Mutating an antibody Fv against an ASCH domain-containing protein

The target is an ASCH domain-containing protein from Candidatus Yanofskybacteria.

Target sequence: MANKTLILRFCSRDRKNFLEVKRGEKWVETRAAIERYAQIKKGDKLIFVCGRERLSKVVKRVAIHKSIQALFKKYKIKDVMPWVKTLTEVRNAYHSYSGYDAKIKKLGLIAWELK

Starting antibody, VH and VL: VH: DVQLQESGPSLVKPSQTLSLTCSVTGDSISRGFWSWIRKFPGNRLEYMGYVGESDSTDYNPSLKSRISITRDTSKNQYYLDLNSVTTEDTATYYCANDDFDYWGQGTLVTVSA VL: DIVLTQSPATLSVTPGNSVSLSCRASQSIDTELHWYQQKSHESPRLLIKAASTLLSGIPSRFSGSGSGTDFTLSINSVETEDFGMYFCQQVDLLPFTFGGGTKLEIK

Predicted structure:
Amino acid sequence: MANKTLILRFCSRDRKNFLEVKRGEKWVETRAAIERYAQIKKGDKLIFVCGRERLSKVVKRVAIHKSIQALFKKYKIKDVMPWVKTLTEVRNAYHSYSGYDAKIKKLGLIAWELK
Amino acid sequence: DVQLQESGPSLVKPSQTLSLTCSVTGDSISRGFWSWIRKFPGNRLEYMGYVGESDSTDYNPSLKSRISITRDTSKNQYYLDLNSVTTEDTATYYCANDDFDYWGQGTLVTVSA
Amino acid sequence: DIVLTQSPATLSVTPGNSVSLSCRASQSIDTELHWYQQKSHESPRLLIKAASTLLSGIPSRFSGSGSGTDFTLSINSVETEDFGMYFCQQVDLLPFTFGGGTKLEIK
């Protein structure tokens, strides 16, 4: 089966996240595990887009974690959100997206390792 | 002001390779995606694929190993090669930029014996 | 591949009236959808990007809405220059597939 390629577009507000992936500091990308993201498996490609910049990453490992707490049993905060220091700040970041609390509770968080 | 222009033969015989050039002015093809799209008789549009930075490509699976998209950044041109064509490949071929806000005028390629 | 279904296939309208064109995706594509106009013997013209962002130079009577799977292009007070084909394109998952089009024609 051919590998999938999903486009992840960042607006200017989210440019920090794009740069952290580009610099290799953020090597775990996460989303609420909705169908759009859950289709992505190991070996699939993500293309990160910010303005005119394009960054291609192959997914090395994928897992769904049932909660924010479960995610951070596996990963350090800096690997997922390098600009954030505390779990409270992590929760605030996820809460800033409409409906994310309900989506995470229902579907979990998908984590993509980008190495 | 960005402009894209397709060029190449208008008639190709079955089993041959269809080869087209897209010439770009007003922007550099060294960054972003540079795409080929075709429109069949009957108004069906098909995304064919792109070439991007580091000569990365992604092709429509429907074209499998028949397609190759390449570029020459020194000429600011990119190319379509479609192997082993049949009459079903008769279409108007377009090149388009990364954001799809600039398209070439299109070139009709007829595949006929 | 993501399938985009446009409806109706043909839409007849008297100039001055308003219309809505539908595009439905086979799976959620968030807002990653573009709308095009294509007149006879011309290349596609991008009208709306990312579901609702009107491109510079496109008349304000055009607007787009929707997210997820259901998208609408609206033309308020259709003008004679608006007749032609309209296509949607998803730009979320490669290959970036197109809908089958809606023909807008004079009634």

Every structure and every effect described here is computed, resting on how a structure prediction model rates the interface, and none is measured. Residues are numbered sequentially along each chain.

1. Would a variant with VH Tyr50→Asp, VH Asp98→Glu and VL Asp92→Phe bind the target better or worse than the parent, our starting antibody? Worse, by a wide predicted margin, so the parent stays. Look first at VL Asp92, in CDR-L3. In the parent its side chain forms a salt bridge with the target's Arg36 and packs against it, while its backbone hydrogen-bonds to the backbone of the target's Ile7. Phe carries no charge to offer that arginine, a likely part of the loss. In CDR-H3, VH Asp98 pairs with the target's Arg54, and Glu keeps that charge; VH Tyr50, in CDR-H2, only grazes the target's Lys45 and Ile47. The variant has no reliable modelled pose, so its new contacts can't be read, nor the three effects separated.

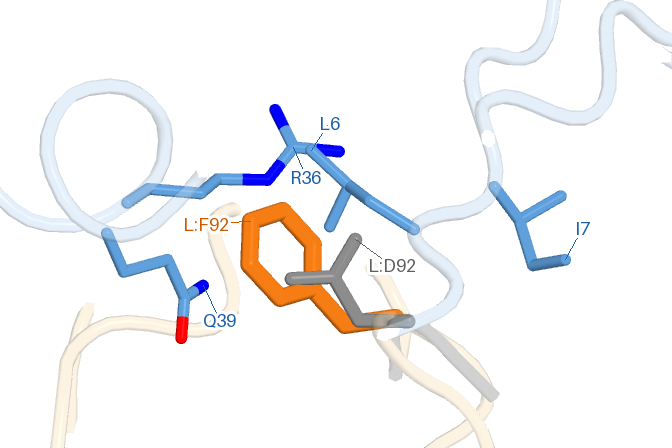
VL Asp92→Phe laid onto the earlier design's pose, with the old side chain gray, the new one orange and the target's Leu6, Ile7, Arg36 and Gln39 blue. Only one of the repeated predictions is pictured each time, with dashes for its possible hydrogen bonds; the discussion ignores those that don't recur across predictions.

2. Predict the consequence of combining VH Asp101→Gly with VL Leu93→Asn. Probably much weaker engagement; the parent is kept. VL Leu93, in CDR-L3, rests its greasy side chain on the target's Leu6. Asn is polar, and a polar side chain is a poorer partner for leucine, which may explain part of the drop. VH Asp101, in CDR-H3, has no steady contact with the target, so the contacts give no reason to blame its loss. Where the mutated loops would settle remains unclear in the model.

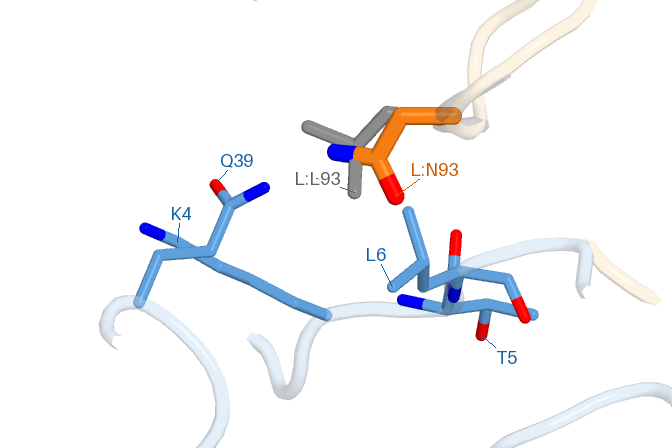
VL Leu93→Asn laid onto the earlier design's pose, beside the target's Lys4, Thr5, Leu6 and Gln39.

3. Would the variant with VH Thr57→Ile and VH Asp58→Lys bind the target weaker than the parent, or stronger? Weaker, most likely, and by a lot, so nothing carries forward. Both residues sit in CDR-H2. In the parent, Asp58 forms a salt bridge with the target's Lys45 and a hydrogen bond to its Thr5, whereas Thr57 makes only light contact with Lys45. Lys at position 58 would set positive against positive, and that repulsion probably contributes. The model gives no trustworthy arrangement for the pair.

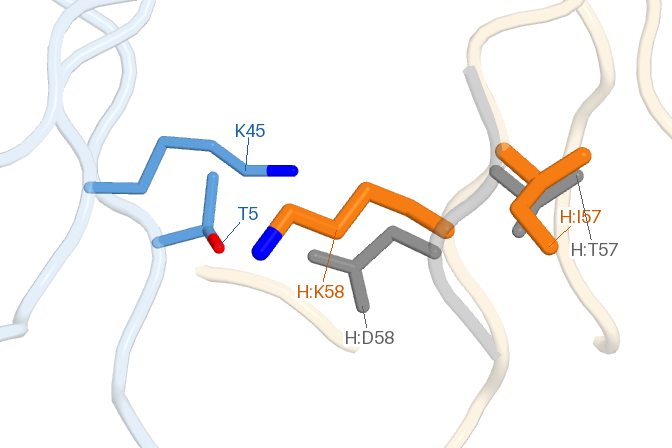
VH Asp58→Lys and Thr57→Ile laid onto the earlier design's pose, near the target's Thr5 and Lys45.

4. Evaluate the effect of VH Asp98→Val, VL Asp92→Phe and VL Phe96→Tyr on the affinity of the antibody for the target. Predicted affinity falls sharply, and the parent stands. Two acids disappear together: VH Asp98, which pairs with the target's Arg54, and VL Asp92, which pairs with its Arg36. Losing negative charge opposite two arginines is a plausible cause. VL Phe96, in CDR-L3, packs on the target's Ile7; Tyr stays aromatic but adds a polar hydroxyl. With no dependable pose to inspect, its share is unknown.

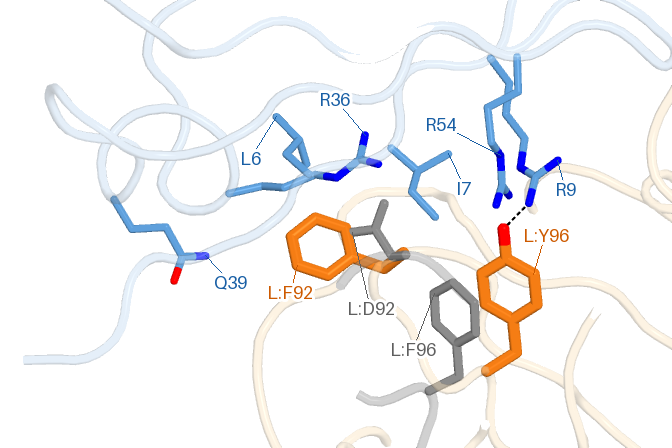
VL Asp92→Phe and Phe96→Tyr, with the target's Leu6, Ile7, Arg9, Arg36, Gln39 and Arg54.

5. Is the combination of VH Asp58→Tyr and VL Leu93→Asn expected to increase affinity for the target? No; a large decrease is expected, and the parent is unchanged. At VH position 58 the acid that answers the target's Lys45 gives way to a neutral aromatic ring. At VL position 93, a polar amide again replaces the leucine that covers the target's Leu6. Each swap removes a chemical match, so either or both could be responsible. The prediction is too uncertain to show what Tyr58 or Asn93 would touch.

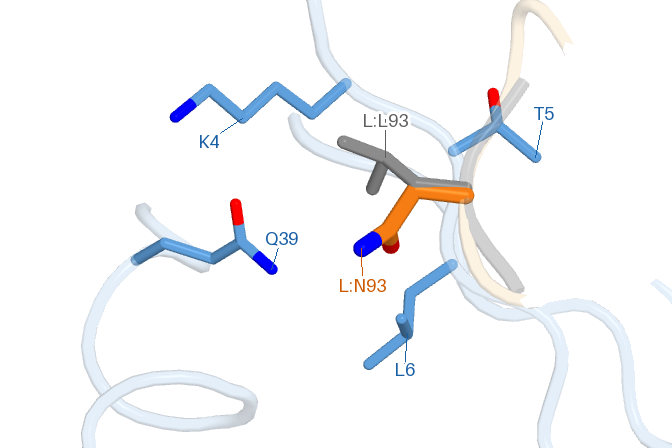
VL Leu93→Asn laid onto the earlier design's pose, beside the target's Lys4, Thr5, Leu6 and Gln39.

6. Is the CDR-L3 triple of VL Asp92→Ser, Leu94→Arg and Phe96→Val deleterious to binding of the target? Yes, strongly so in the prediction; the parent remains. Ser92 is small and uncharged, so the salt bridge to the target's Arg36 can't survive. Leu94 packs on the target's Thr5 and also shares a backbone-to-backbone hydrogen bond with it; Arg there is long and positive, on a target surface already rich in arginine. Val96 is smaller than the Phe that covers Ile7. The lost acid is one likely contributor, but no modelled pose is firm enough to rank the three.

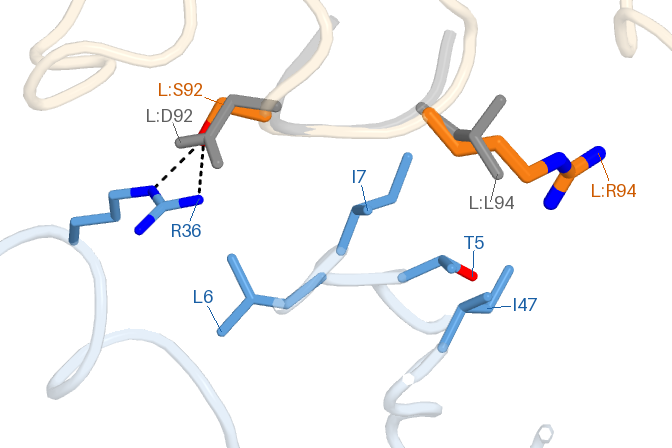
VL Asp92→Ser and Leu94→Arg, with the target's Thr5, Leu6, Ile7, Arg36 and Ile47.

7. Would the variant with VH Asp27→Glu and VH Arg31→His bind the target better or worse than the parent? Much worse, by prediction, and it is set aside. Both positions lie in CDR-H1. Asp27 forms a salt bridge with the target's Arg52, and Arg31 lightly brushes Arg52 and Glu53. Glu keeps the negative charge but is longer, so charge alone doesn't account for this result. The parent's contacts don't settle it, and the variant's are not confidently predicted.

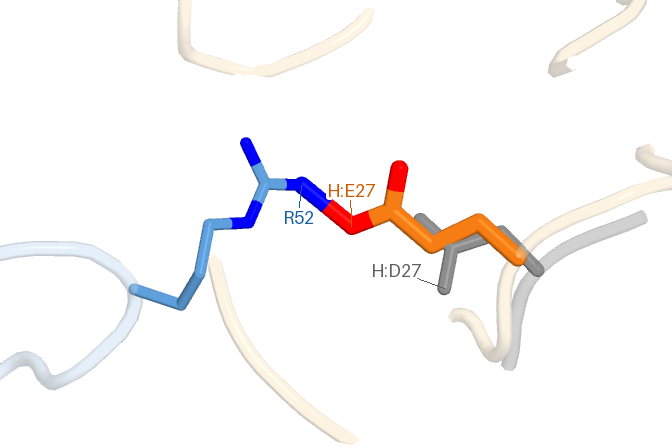
VH Asp27→Glu, facing the target's Arg52.

8. Predict the consequence of VH Ser28→Ile, VL Ser28→Thr and VL Leu93→Tyr together. Probably stronger engagement, and this variant becomes the new parent. The widest change in contacts is at VL position 93. Leu touched the target's Leu6; Tyr packs on Lys4, Thr5, Leu6, Gln39 and Ile40, and its side chain hydrogen-bonds to the backbone of Arg36. A larger aromatic residue covering more surface is a reasonable explanation. VL Thr28, in CDR-L1, now packs on the target's Glu35 and Arg36, where Ser barely reached Arg36. VH Ile28, in CDR-H1, makes the same faint contact with Arg52 as Ser did. The three arrived together, so none earns sole credit.

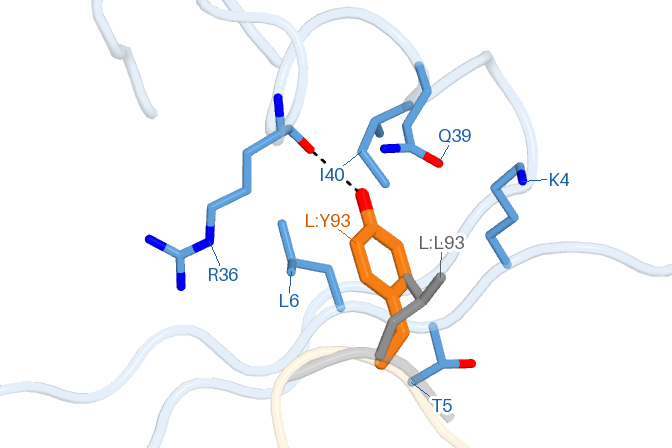
VL Leu93→Tyr, with the target's Lys4, Thr5, Leu6, Arg36, Gln39 and Ile40.

9. Would adding VH Tyr50→Asp, VL Thr28→Arg and VL Val91→Trp make the new parent bind weaker, or stronger? Weaker, most likely, by a large margin, so the parent holds. Here the model does show the contacts, and some look attractive: VH Asp50 gains a salt bridge with the target's Arg54, and VL Trp91 keeps Val91's packing and backbone hydrogen bond to Arg9. Yet VL Arg28 packs only on Glu35, no longer on Arg36, and VL Tyr93 loses Lys4 and Thr5. Placing a positive side chain near Arg36 may be part of the cost. A new salt bridge, evidently, doesn't guarantee a better prediction.

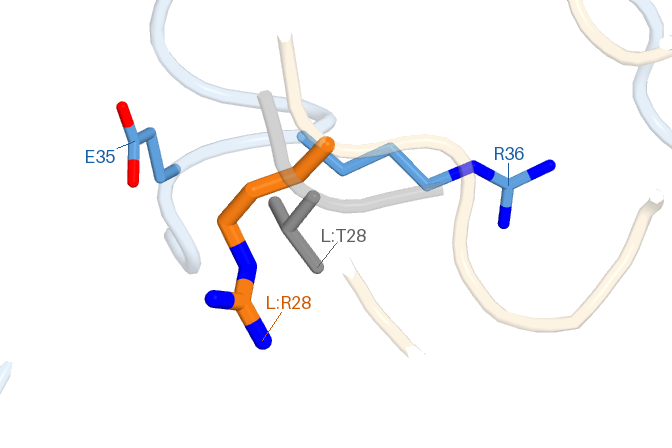
VL Thr28→Arg, with the target's Glu35 and Arg36.

10. Evaluate the effect of VH Phe33→Leu, VL Thr28→Arg and VL Val91→Thr on affinity. A steep decrease is predicted, and the parent is retained. VH Phe33, in CDR-H1, lays its ring against the target's Arg54; Leu is not aromatic. VL Arg28 again brings positive charge towards Arg36, a plausible source of repulsion. VL Val91, in CDR-L3, packs on Arg9 and gives it a backbone hydrogen bond, and Thr makes that side chain more polar. The new interface isn't resolved with confidence, so the blame stays shared.

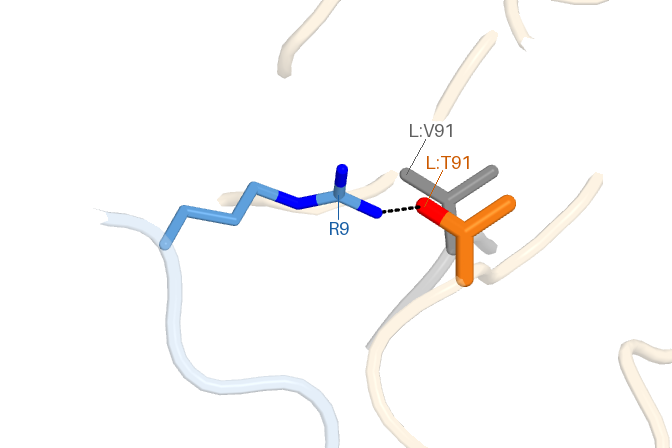
VL Val91→Thr, beside the target's Arg9.

11. Is the pair VL Thr28→Ser and VL Tyr93→Leu expected to increase affinity? No; a decrease is expected, though not an enormous one, and the parent survives. Both mutations restore the starting antibody's residues. Ser28 retreats to a faint touch on Arg36, and Leu93 covers only the target's Leu6, giving up Tyr's other contacts and its hydrogen bond. Lost contact area is the likely reason. This supports the value of the two VL changes as a pair, without dividing it between them.

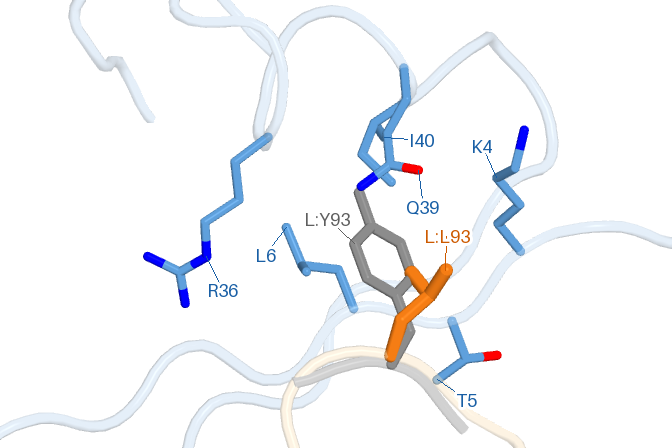
VL Tyr93→Leu, with the target's Lys4, Thr5, Leu6, Arg36, Gln39 and Ile40.

12. Is the combination of VH Arg31→Leu, VH Ser56→Asp and VL Tyr93→Leu deleterious? Yes, severely, in the model's estimate; the parent stays. VH Arg31 sits near the target's Arg52, positive beside positive, so removing it might have seemed harmless. VH Ser56, in CDR-H2, has no steady contact. Reverting VL Tyr93 gives up a broad contact, which may account for some of the loss. The rest goes unexplained, as the variant's own placement is doubtful.

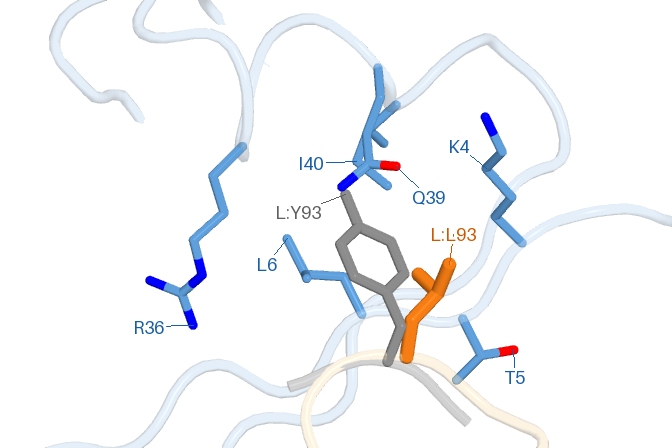
VL Tyr93→Leu, with the target's Lys4, Thr5, Leu6, Arg36, Gln39 and Ile40.

13. Would VH Asp27→Glu, VH Phe33→Arg and VL Asp92→Gly together give a better or worse binder than the parent? Far worse, according to the prediction, and the parent is untouched. VL Gly92 has no side chain with which to hold the target's Arg36. VH Arg33 replaces an aromatic ring with a positive charge next to Arg54. Both changes fit poorly with an arginine-rich surface, a likely reason for the fall. VH Glu27 keeps its charge opposite Arg52, and its contribution can't be isolated.

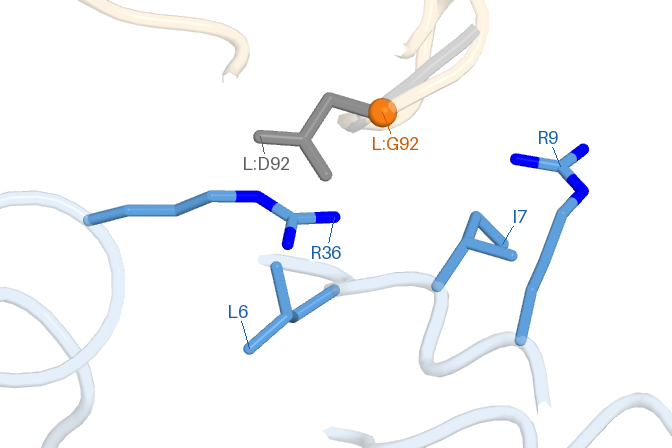
VL Asp92→Gly, with the target's Leu6, Ile7, Arg9 and Arg36.

14. Predict the consequence of VH Tyr50→Gly with VL Tyr93→Phe. Probably stronger engagement, and the variant becomes the parent. This is instructive, because direct contacts shrink: Phe93 packs on the target's Leu6 and Gln39 but drops Lys4, Thr5, Ile40 and the hydrogen bond to Arg36's backbone. VH Gly50 touches nothing steadily, where Tyr50 had only brushed Ile47. Elsewhere, VH Asp58 adds a salt bridge with Arg54, and VH Asp98 gains one with Arg52. Those added charge pairs may outweigh what is lost. Which mutation brings them about is not shown.

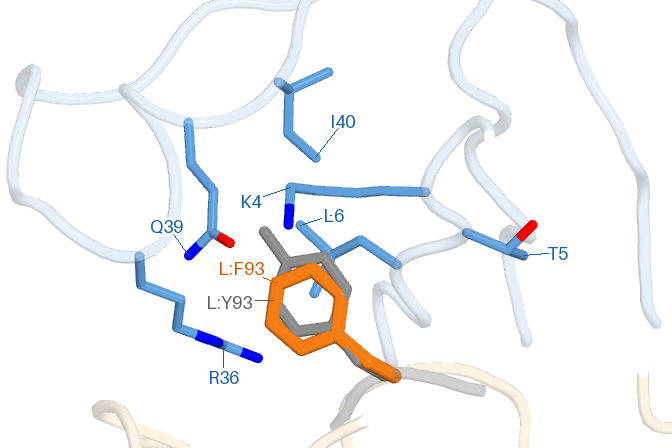
VL Tyr93→Phe, with the target's Lys4, Thr5, Leu6, Arg36, Gln39 and Ile40.

15. Would VH Asp58→Tyr, VL Thr28→Ser and VL Asp92→Trp weaken this parent, or strengthen it? Weaken it, most likely, and heavily; the parent goes on. VH Asp58 now serves both Lys45 and Arg54 of the target, and VL Asp92 still pairs with Arg36. Tyr and Trp are bulky but uncharged, so the loss of two acids facing basic residues is the probable reason. VL Ser28 is a smaller change. No clear pose emerges to show what the new rings would do.

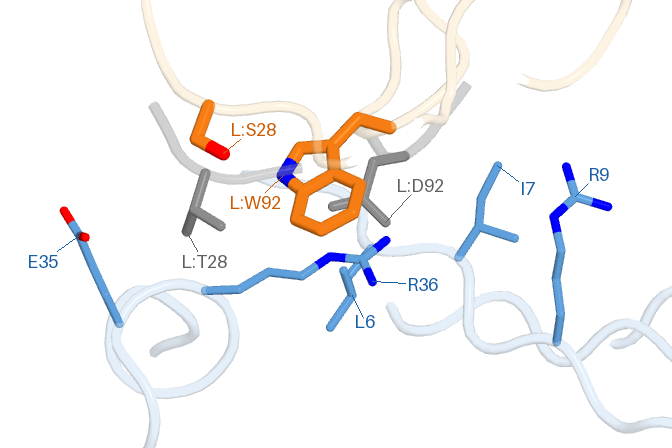
VL Asp92→Trp and Thr28→Ser, with the target's Leu6, Ile7, Arg9, Glu35 and Arg36.

16. Evaluate the effect of VH Phe33→Met and VL Gln27→Ser on affinity. Predicted affinity decreases, plainly but not drastically, so the parent is kept. VH Met33 still packs on the target's Arg54. VL Gln27, in CDR-L1, hydrogen-bonds to the target's Gln39, and the shorter Ser finds no steady partner. Two salt bridges also vanish elsewhere: VH Asp58 with Lys45 and VH Asp98 with Arg52. Fewer polar and charged links offer a likely explanation, though either mutation could have set this off.

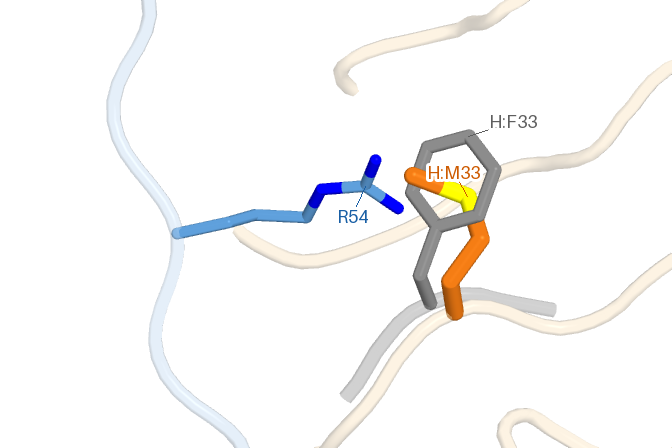
VH Phe33→Met, against the target's Arg54.

17. Are VH Asp58→Thr, VL Glu32→Arg and VL Leu94→Phe expected to increase affinity? No; a large decrease is expected, and the parent remains. VL Glu32, in CDR-L1, forms a salt bridge with the target's Arg9, and Arg there turns attraction into repulsion. VH Thr58 is neutral opposite Lys45 and Arg54. These charge losses probably matter. VL Leu94 packs on Thr5 and Ile7; Phe is larger, but whether it fits can't be judged from so unsure a model.

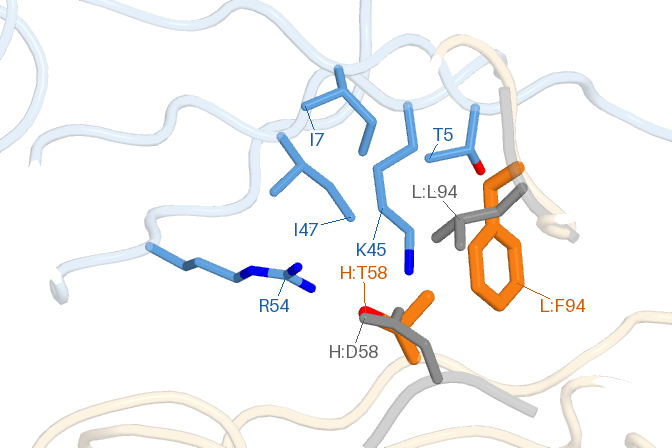
VL Leu94→Phe and VH Asp58→Thr, with the target's Thr5, Ile7, Lys45, Ile47 and Arg54.

18. Is the pair VH Phe33→Val and VH Asp58→Ser deleterious to binding? Yes, deleterious in the prediction, to a moderate degree, and the parent is not replaced. Val33 still packs on the target's Arg54. Ser58, however, gives up both salt bridges, to Lys45 and Arg54, and only skims Ile47. The missing negative charge is the likeliest reason, although the smaller residue at position 33 may add to it.

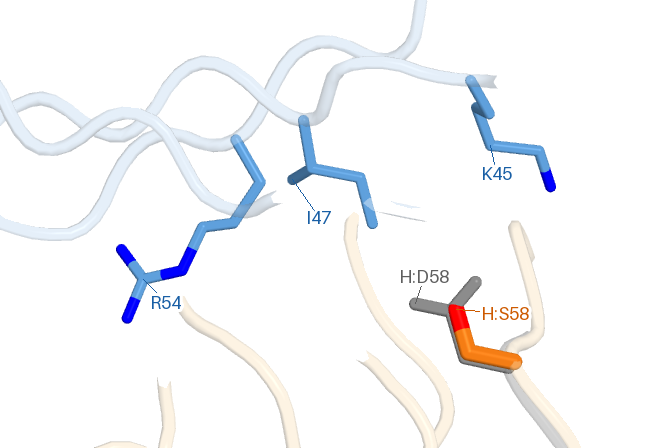
VH Asp58→Ser, with the target's Lys45, Ile47 and Arg54.

The best design overall is therefore the one from trial 14. It differs from the starting antibody by VH Ser28→Ile, VH Tyr50→Gly, VL Ser28→Thr and VL Leu93→Phe, and is predicted to bind far better.

Best design, VH and VL: VH: DVQLQESGPSLVKPSQTLSLTCSVTGDIISRGFWSWIRKFPGNRLEYMGGVGESDSTDYNPSLKSRISITRDTSKNQYYLDLNSVTTEDTATYYCANDDFDYWGQGTLVTVSA VL: DIVLTQSPATLSVTPGNSVSLSCRASQTIDTELHWYQQKSHESPRLLIKAASTLLSGIPSRFSGSGSGTDFTLSINSVETEDFGMYFCQQVDFLPFTFGGGTKLEIK

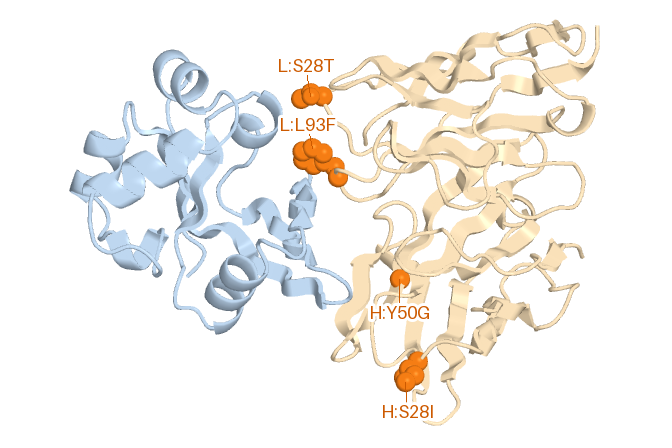
The whole complex, target pale blue and antibody pale orange, with the side chains that differ from the start as orange spheres.

What, then, does this target want from a binder? Above all, the predictions favor acids facing its basic residues: VL Asp92 for Arg36, VL Glu32 for Arg9, VH Asp58 for Lys45 and Arg54, VH Asp27 and Asp98 for Arg52. Every variant that replaced one of these was predicted worse, usually far worse, though always with other mutations alongside. Even Glu at VH 27 or 98 appeared only in losing combinations, so keeping Asp is the safer choice.

At VL 93 the predictions favor a large aromatic, Tyr or Phe, over Leu, and polar Asn is best avoided. Thr at VL 28 looks preferable to Ser, and Arg there is a poor bet beside Arg36. VH Phe33, VL Val91, VL Leu94 and VL Phe96 are best left alone, since no replacement tried there came out ahead. VH 50 accepts Gly, while Asp featured only in large losses. Since nearly all this evidence comes from combined mutations, treat each preference as a lead to test singly.